# Side-chain swaps in a nanobody against a PadR-like regulator

Target, a PadR-like family transcriptional regulator: MSTDLGTAEGMESRELVHFVTQQTRFALINNILQHPEQLPSMYELEELNPSVSEATVYKHVQKLIDAGIVKEVALDDDQRRQGYPWKFYGLTENGREFLDDHNLLAAEETLQQIYKTISDKPEKMVKYENAPRPEDA

Starting nanobody, numbered sequentially rather than by an antibody scheme: QVQLVESGGGLVQAGGSLRLSCAASGSTSSFAFFGWYRQAPGKQRDFLAVILEESSPNYADSVKGRFTISRDNAKNTAYLQMNSLKVEDTAVYYCAAGKELFSPDFYWGQGTQVTVSS

The predicted pose of the binder on its target:
Amino acid sequence: MSTDLGTAEGMESRELVHFVTQQTRFALINNILQHPEQLPSMYELEELNPSVSEATVYKHVQKLIDAGIVKEVALDDDQRRQGYPWKFYGLTENGREFLDDHNLLAAEETLQQIYKTISDKPEKMVKYENAPRPEDA
Amino acid sequence: QVQLVESGGGLVQAGGSLRLSCAASGSTSSFAFFGWYRQAPGKQRDFLAVILEESSPNYADSVKGRFTISRDNAKNTAYLQMNSLKVEDTAVYYCAAGKELFSPDFYWGQGTQVTVSS
């Protein structure tokens, strides 16, 4: 005889929606989505959030990783070059699916178009934006 | 409460021109961007153009050279000048605006119909 097991699922989903929609965390998720490779470095995430300290950006990225929403990917040692980024942050498959299921991806295309329109990015940001990402990311 | 109201739609013959307006009300601060989109029956909403406060506009390839986005910051109004209109430009045209470049919170208008007859 089946039991009423649906209540546990509803509570987990509501808590995770609240977690990903916290102001800084939601901004970081959308910064990943708008990036041309959908794999910004930490420097790029910091530059897109100038009113938030670097330590705070790092803290929220780690929270998103711990929750399984974001993944850290890195170039292999033999692919790393001095002066270029080698760690990048993207959505996990499960993270993207969760956001899609809850209609939290609606801004993606528009943010990507805005990002393409910005003409005054610092040279270092343009360099990092165009740096190679890992193939299996 | 921010409202976007599109106007200037209507019926126009192919080869003609229309100018759409998007007037924003309910805000004392400027918008970081305005964008124009369209949706034909049975199709997905398509990006057309975006203009930032201080940057050159960006356009979809399908309308580049025929459409021009502009804005009047004093009036909190964006415009879409549409020249050399084609039957395939027939759609509902939507305006969008946002207060911040990297925030997903946008405001949308209700849309204005543009119908291009041959």

All structures and binding effects here are computed, not measured.

## Step 1

The swap is phenylalanine 106 to proline in the binder's CDR3, where the ring rests against target Ala107, Thr110 and Leu111. The variant's predicted affinity comes out far behind the starting design, which remains the running best. No reliable complex emerges. Proline removes the ring and constrains the backbone, which the loop, as it stands, may not accommodate.

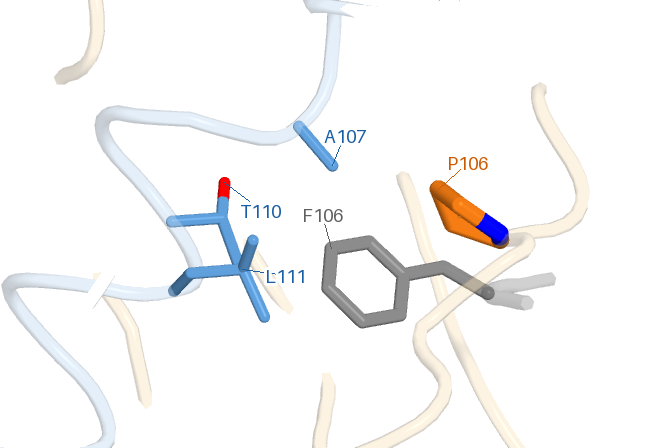
Phenylalanine 106 to proline beside Ala107, Thr110 and Leu111, with the old side chain gray, the new one orange and target residues blue. Here and below, any dashes link polar atoms that lie close in one sampled model; the text follows the consensus of the predictions, so the two can differ.

## Step 2

Four binder swaps come together: phenylalanine 33 to asparagine (CDR1), leucine 52 to arginine (CDR2), and proline 104 to leucine and phenylalanine 106 to aspartate (CDR3). On the target, the first position touches Thr110 and Ile114; the second Ile114, Thr117 and Ile118; the third Phe26 and Asn30; and the fourth Ala107, Thr110 and Leu111.

The model expects binding to fall sharply, and the set is dropped. The binder's placement is uncertain. Polar and charged groups may suit this largely nonpolar surface poorly, but no single swap can be blamed.

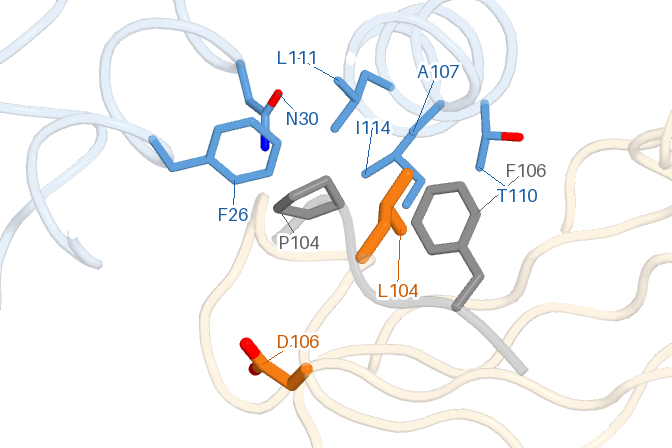
Proline 104 to leucine and phenylalanine 106 to aspartate near target Phe26, Asn30 and Leu111.

## Step 3

The binder takes proline 57 to methionine (CDR2), leucine 101 to glycine, phenylalanine 102 to isoleucine and phenylalanine 106 to tyrosine (all CDR3). Pro57 grazes target Thr117, Leu101 meets target Ile114, and Phe102 lies against target Leu48 and Ile118, while Phe106 sits as before.

The complex shows severely impaired predicted binding, so the running best stays. Without a dependable structure, lost nonpolar bulk at 101 and 102 is only one possible cause.

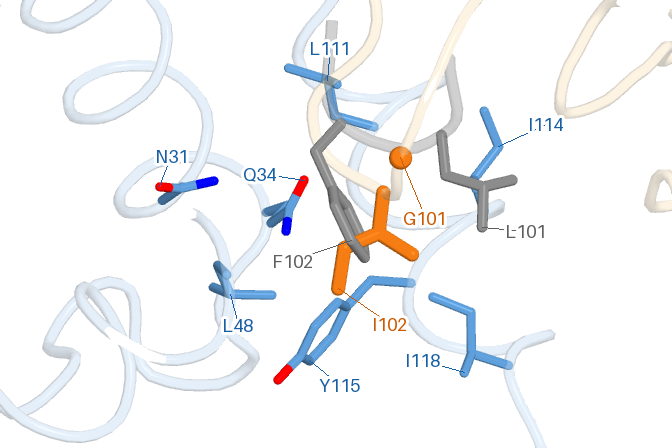
Phenylalanine 102 to isoleucine and leucine 101 to glycine near target Leu48, Ile114 and Ile118.

## Step 4

Binder phenylalanine 33 to threonine replaces the ring covering target Thr110 and Ile114. Compared with the running best, the variant loses predicted affinity and is set aside. Thr33 keeps Ile114 but loses Thr110, and binder Phe106 now also reaches Ile114. The smaller side chain probably covers too little of this helix.

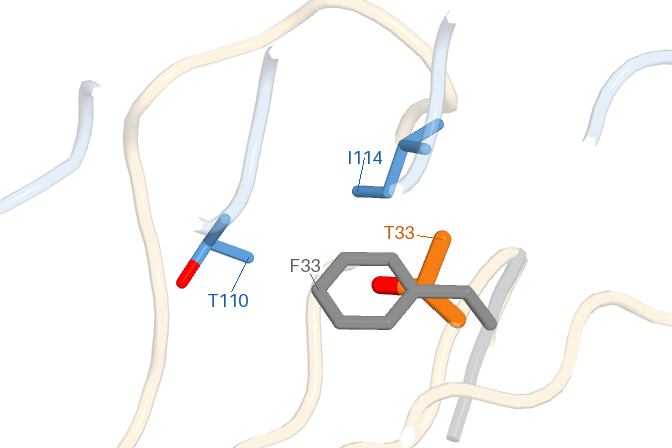
Phenylalanine 33 to threonine beside target Thr110 and Ile114.

## Step 5

Glycine 98 to isoleucine alters a binder CDR3 position with no lasting target contact. The predicted verdict is a much weaker binder, which is not kept. No trustworthy arrangement is found, and contacts do not explain why. A branched side chain could crowd the base of the loop.

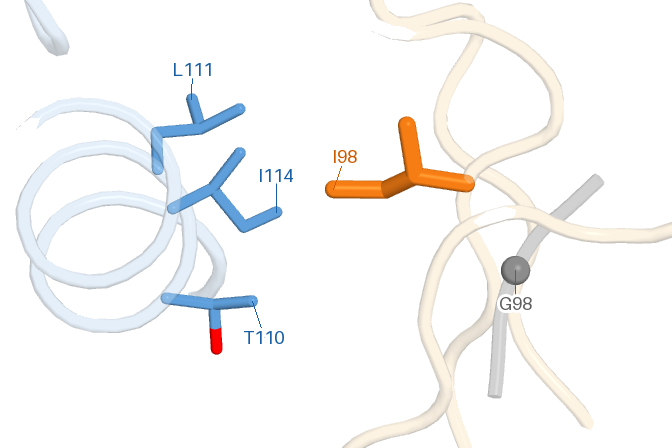
Glycine 98 to isoleucine with target Thr110, Leu111 and Ile114.

## Step 6

The binder swaps are proline 57 to threonine, leucine 101 to arginine, serine 103 to glycine and proline 104 to glycine. In that order, the old residues skim target Thr117, contact Ile114, brush Leu111, and rest on Phe26 and Asn30.

With these swaps, the running best is predicted to be outperformed, and all four carry forward. Binder Arg101 forms a salt bridge with target Asp120, leans on Ile118 and hydrogen-bonds to Gln34 through its backbone. The binder's Gly103 backbone hydrogen-bonds to target Asn30 and Gln34, and its Phe102 gains target Tyr115. Binder Thr57 and Gly104 make only glancing contact. The glycines may let CDR3 bend toward these polar partners, though the credit belongs to the set.

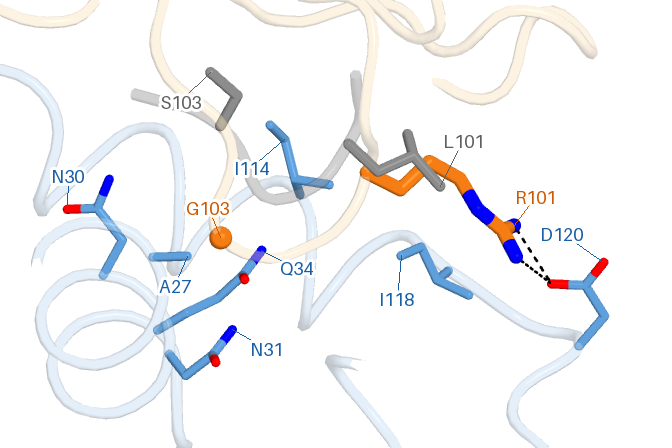
Leucine 101 to arginine and serine 103 to glycine near target Asn30, Gln34 and Asp120.

## Step 7

This step combines binder phenylalanine 33 to leucine, leucine 52 to aspartate, serine 56 to leucine and glycine 103 to asparagine. Phe33 and Leu52 cover the target helix around Ile114, CDR2's Ser56 grazes target Thr117, and Gly103 bonds to target Asn30 and Gln34.

Predicted affinity comes out far behind the running best, and the swaps are discarded. The binding geometry is unresolved. A charge beside the target's isoleucines or a disturbed glycine turn could each contribute.

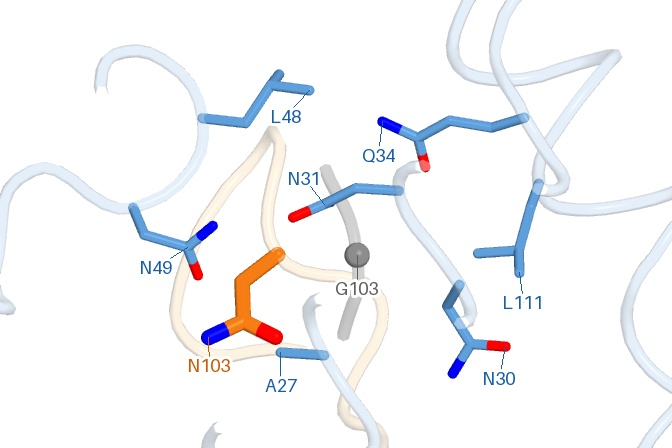
Glycine 103 to asparagine near target Asn30 and Gln34.

## Step 8

The binder receives phenylalanine 33 to leucine, valine 50 to tryptophan, leucine 52 to proline and phenylalanine 106 to tyrosine. CDR2's Val50 lightly contacts target Gln113, Ile114 and Thr117, and the other three line the target from Ala107 to Ile118.

The model expects a steep fall in binding, so nothing carries forward. It cannot place this variant reliably. Tryptophan's bulk or proline's rigidity might distort CDR2, but the effects cannot be separated.

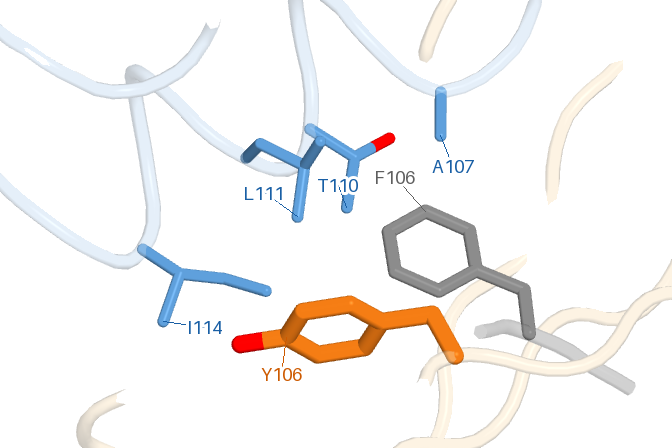
Phenylalanine 106 to tyrosine beside target Ala107, Thr110 and Leu111.

## Step 9

Binder leucine 52 to phenylalanine enlarges the side chain touching target Ile114, Thr117 and Ile118. The modelled complex shows greatly impaired binding, and leucine stays. Phe52 retains only Ile118. Binder Phe33 also loses target Thr110, and binder Asn58 loses its hydrogen bond to target Gln113. The ring seems to fit poorly and shift the binder.

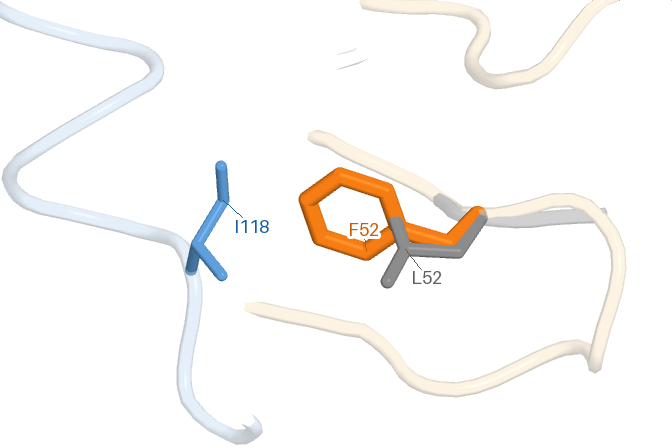
Leucine 52 to phenylalanine beside target Ile118, with the old binder laid onto the new pose.

## Step 10

The binder swaps are phenylalanine 33 to leucine, asparagine 58 to tyrosine, phenylalanine 102 to isoleucine and aspartate 105 to tryptophan. Phe33 covers target Thr110 and Ile114, and CDR2's Asn58 bonds to target Gln113. In CDR3, Phe102 meets target Leu48, Tyr115 and Ile118, and Asp105 brushes target Phe26.

Against the running best, the variant shows a large predicted loss of affinity and is dropped. No credible complex results. Removing two interface rings and a hydrogen-bonding amide together may be too disruptive.

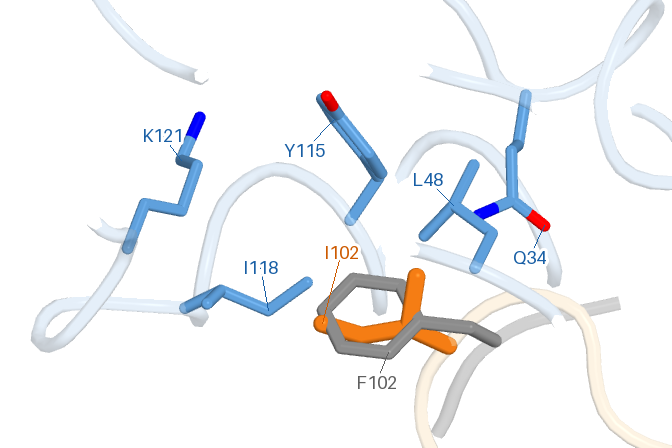
Phenylalanine 102 to isoleucine near target Leu48, Tyr115 and Ile118.

## Step 11

Binder leucine 52 to histidine changes the contact with target Ile114, Thr117 and Ile118. The computed verdict is a much poorer binder, so leucine remains. His52 touches Ile114 and Thr117 and hydrogen-bonds to the latter, but loses Ile118. Binder Arg101 also loses its backbone bond to target Gln34. The new bond apparently cannot compensate for a poorer fit.

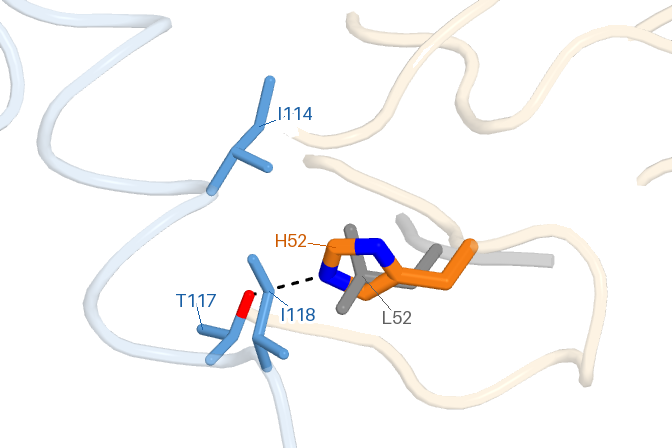
Leucine 52 to histidine beside target Ile114, Thr117 and Ile118.

## Step 12

Binder phenylalanine 33 to glutamine puts an amide where the ring meets target Thr110 and Ile114. The running best is predicted to remain the better binder and is kept. Like threonine, glutamine holds only Ile114, suggesting that a broad nonpolar face serves better here.

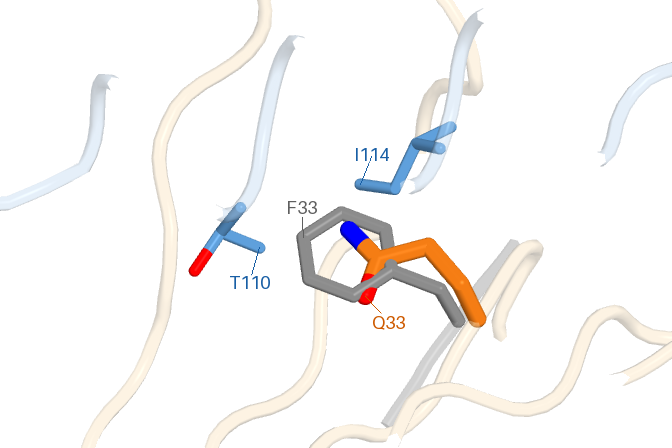
Phenylalanine 33 to glutamine beside target Thr110 and Ile114.

## Step 13

Binder phenylalanine 102 to tyrosine adds a hydroxyl to the ring among target Leu48, Tyr115 and Ile118. Predicted affinity comes out ahead, making this the running best. Tyr102 has the same partners and no new hydrogen bond, so contacts leave the gain unexplained. The hydroxyl may suit a partly exposed pocket edge.

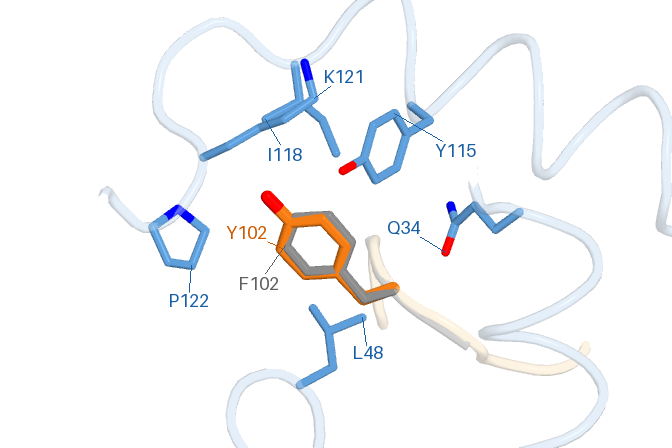
Phenylalanine 102 to tyrosine among target Leu48, Tyr115 and Ile118.

## Step 14

Binder leucine 52 to threonine shortens a side chain now resting on target Thr117 and Ile118. The model expects binding to fall, and the swap is dropped. Thr52 reaches only Thr117, probably being too short and polar to cover Ile118.

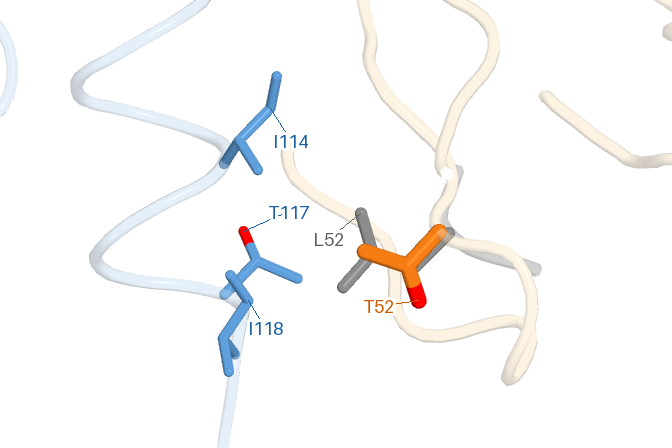
Leucine 52 to threonine near target Thr117 and Ile118.

## Step 15

Binder tyrosine 102 to isoleucine replaces the ring touching target Leu48, Tyr115 and Ile118. The complex shows impaired predicted binding, so tyrosine stays. Ile102 keeps all these partners, so the explanation may lie in shape, with a flat ring filling the space better than a branched chain.

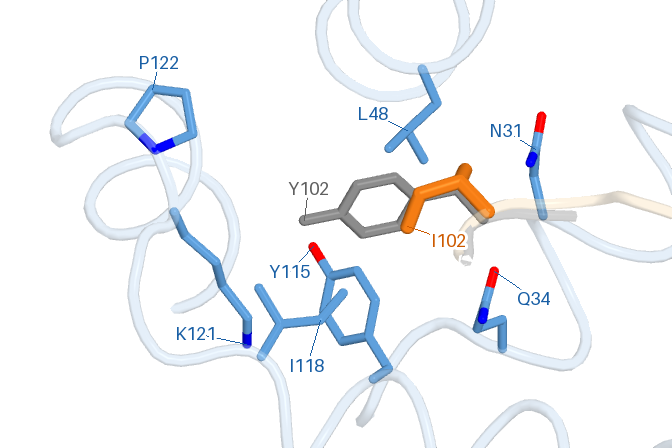
Tyrosine 102 to isoleucine among target Leu48, Tyr115 and Ile118.

## Step 16

Binder phenylalanine 106 to proline returns, with the ring now contacting target Ala107, Thr110, Leu111 and Ile114. The variant gains predicted affinity over the running best and replaces it. Pro106 touches only Ala107, but binder Tyr37 gains a hydrogen bond to the backbone of target Thr110, and binder Tyr102 reaches target Met125. The contrast with step 1 suggests that context matters: the remodelled, glycine-rich CDR3 may accommodate proline and settle differently.

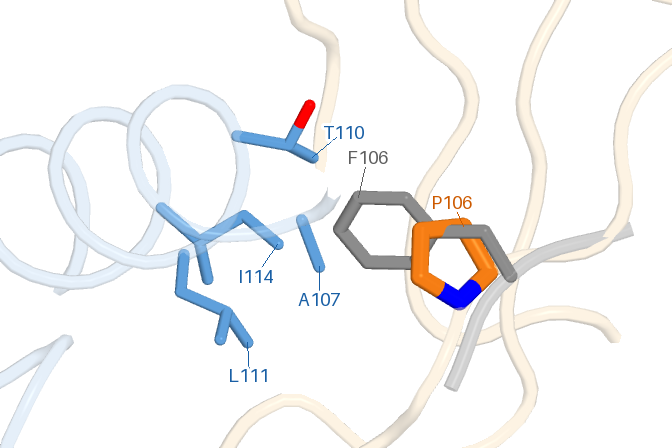
Phenylalanine 106 to proline beside target Ala107, Thr110, Leu111 and Ile114.

## The final design

The best design carries Thr57, Arg101, Tyr102, Gly103, Gly104 and Pro106. It has a confidently modelled interface and is predicted to bind far better than the start.

Final sequence: QVQLVESGGGLVQAGGSLRLSCAASGSTSSFAFFGWYRQAPGKQRDFLAVILEESSTNYADSVKGRFTISRDNAKNTAYLQMNSLKVEDTAVYYCAAGKERYGGDPYWGQGTQVTVSS

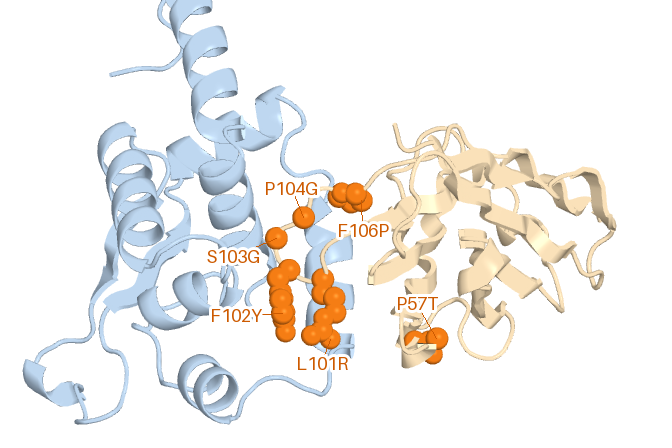
The final complex, with the target pale blue, the binder pale orange and side chains that differ from the start as orange spheres.

## What this target wants

Along the target's Thr110 to Ile118 stretch, the predictions favor an aromatic at binder position 33 and leucine at 52. Binder framework residues Tyr37 and Phe47 support these, meeting target Thr110 and Gln113 respectively, and binder Asn58 hydrogen-bonds to Gln113.

In CDR3, they favor an aromatic at 102, preferably tyrosine, among target Leu48, Tyr115 and Ile118. Binder Arg101, Gly103 and Gly104 are favored as a group, providing a salt bridge to target Asp120 and backbone bonds to target Asn30 and Gln34. Proline at binder 106 helps only in the remodelled design.

The predictions argue against polar replacements at binder 33, rings or threonine at 52, isoleucine at 98 or 102, and combinations that replace several nonpolar anchors at once.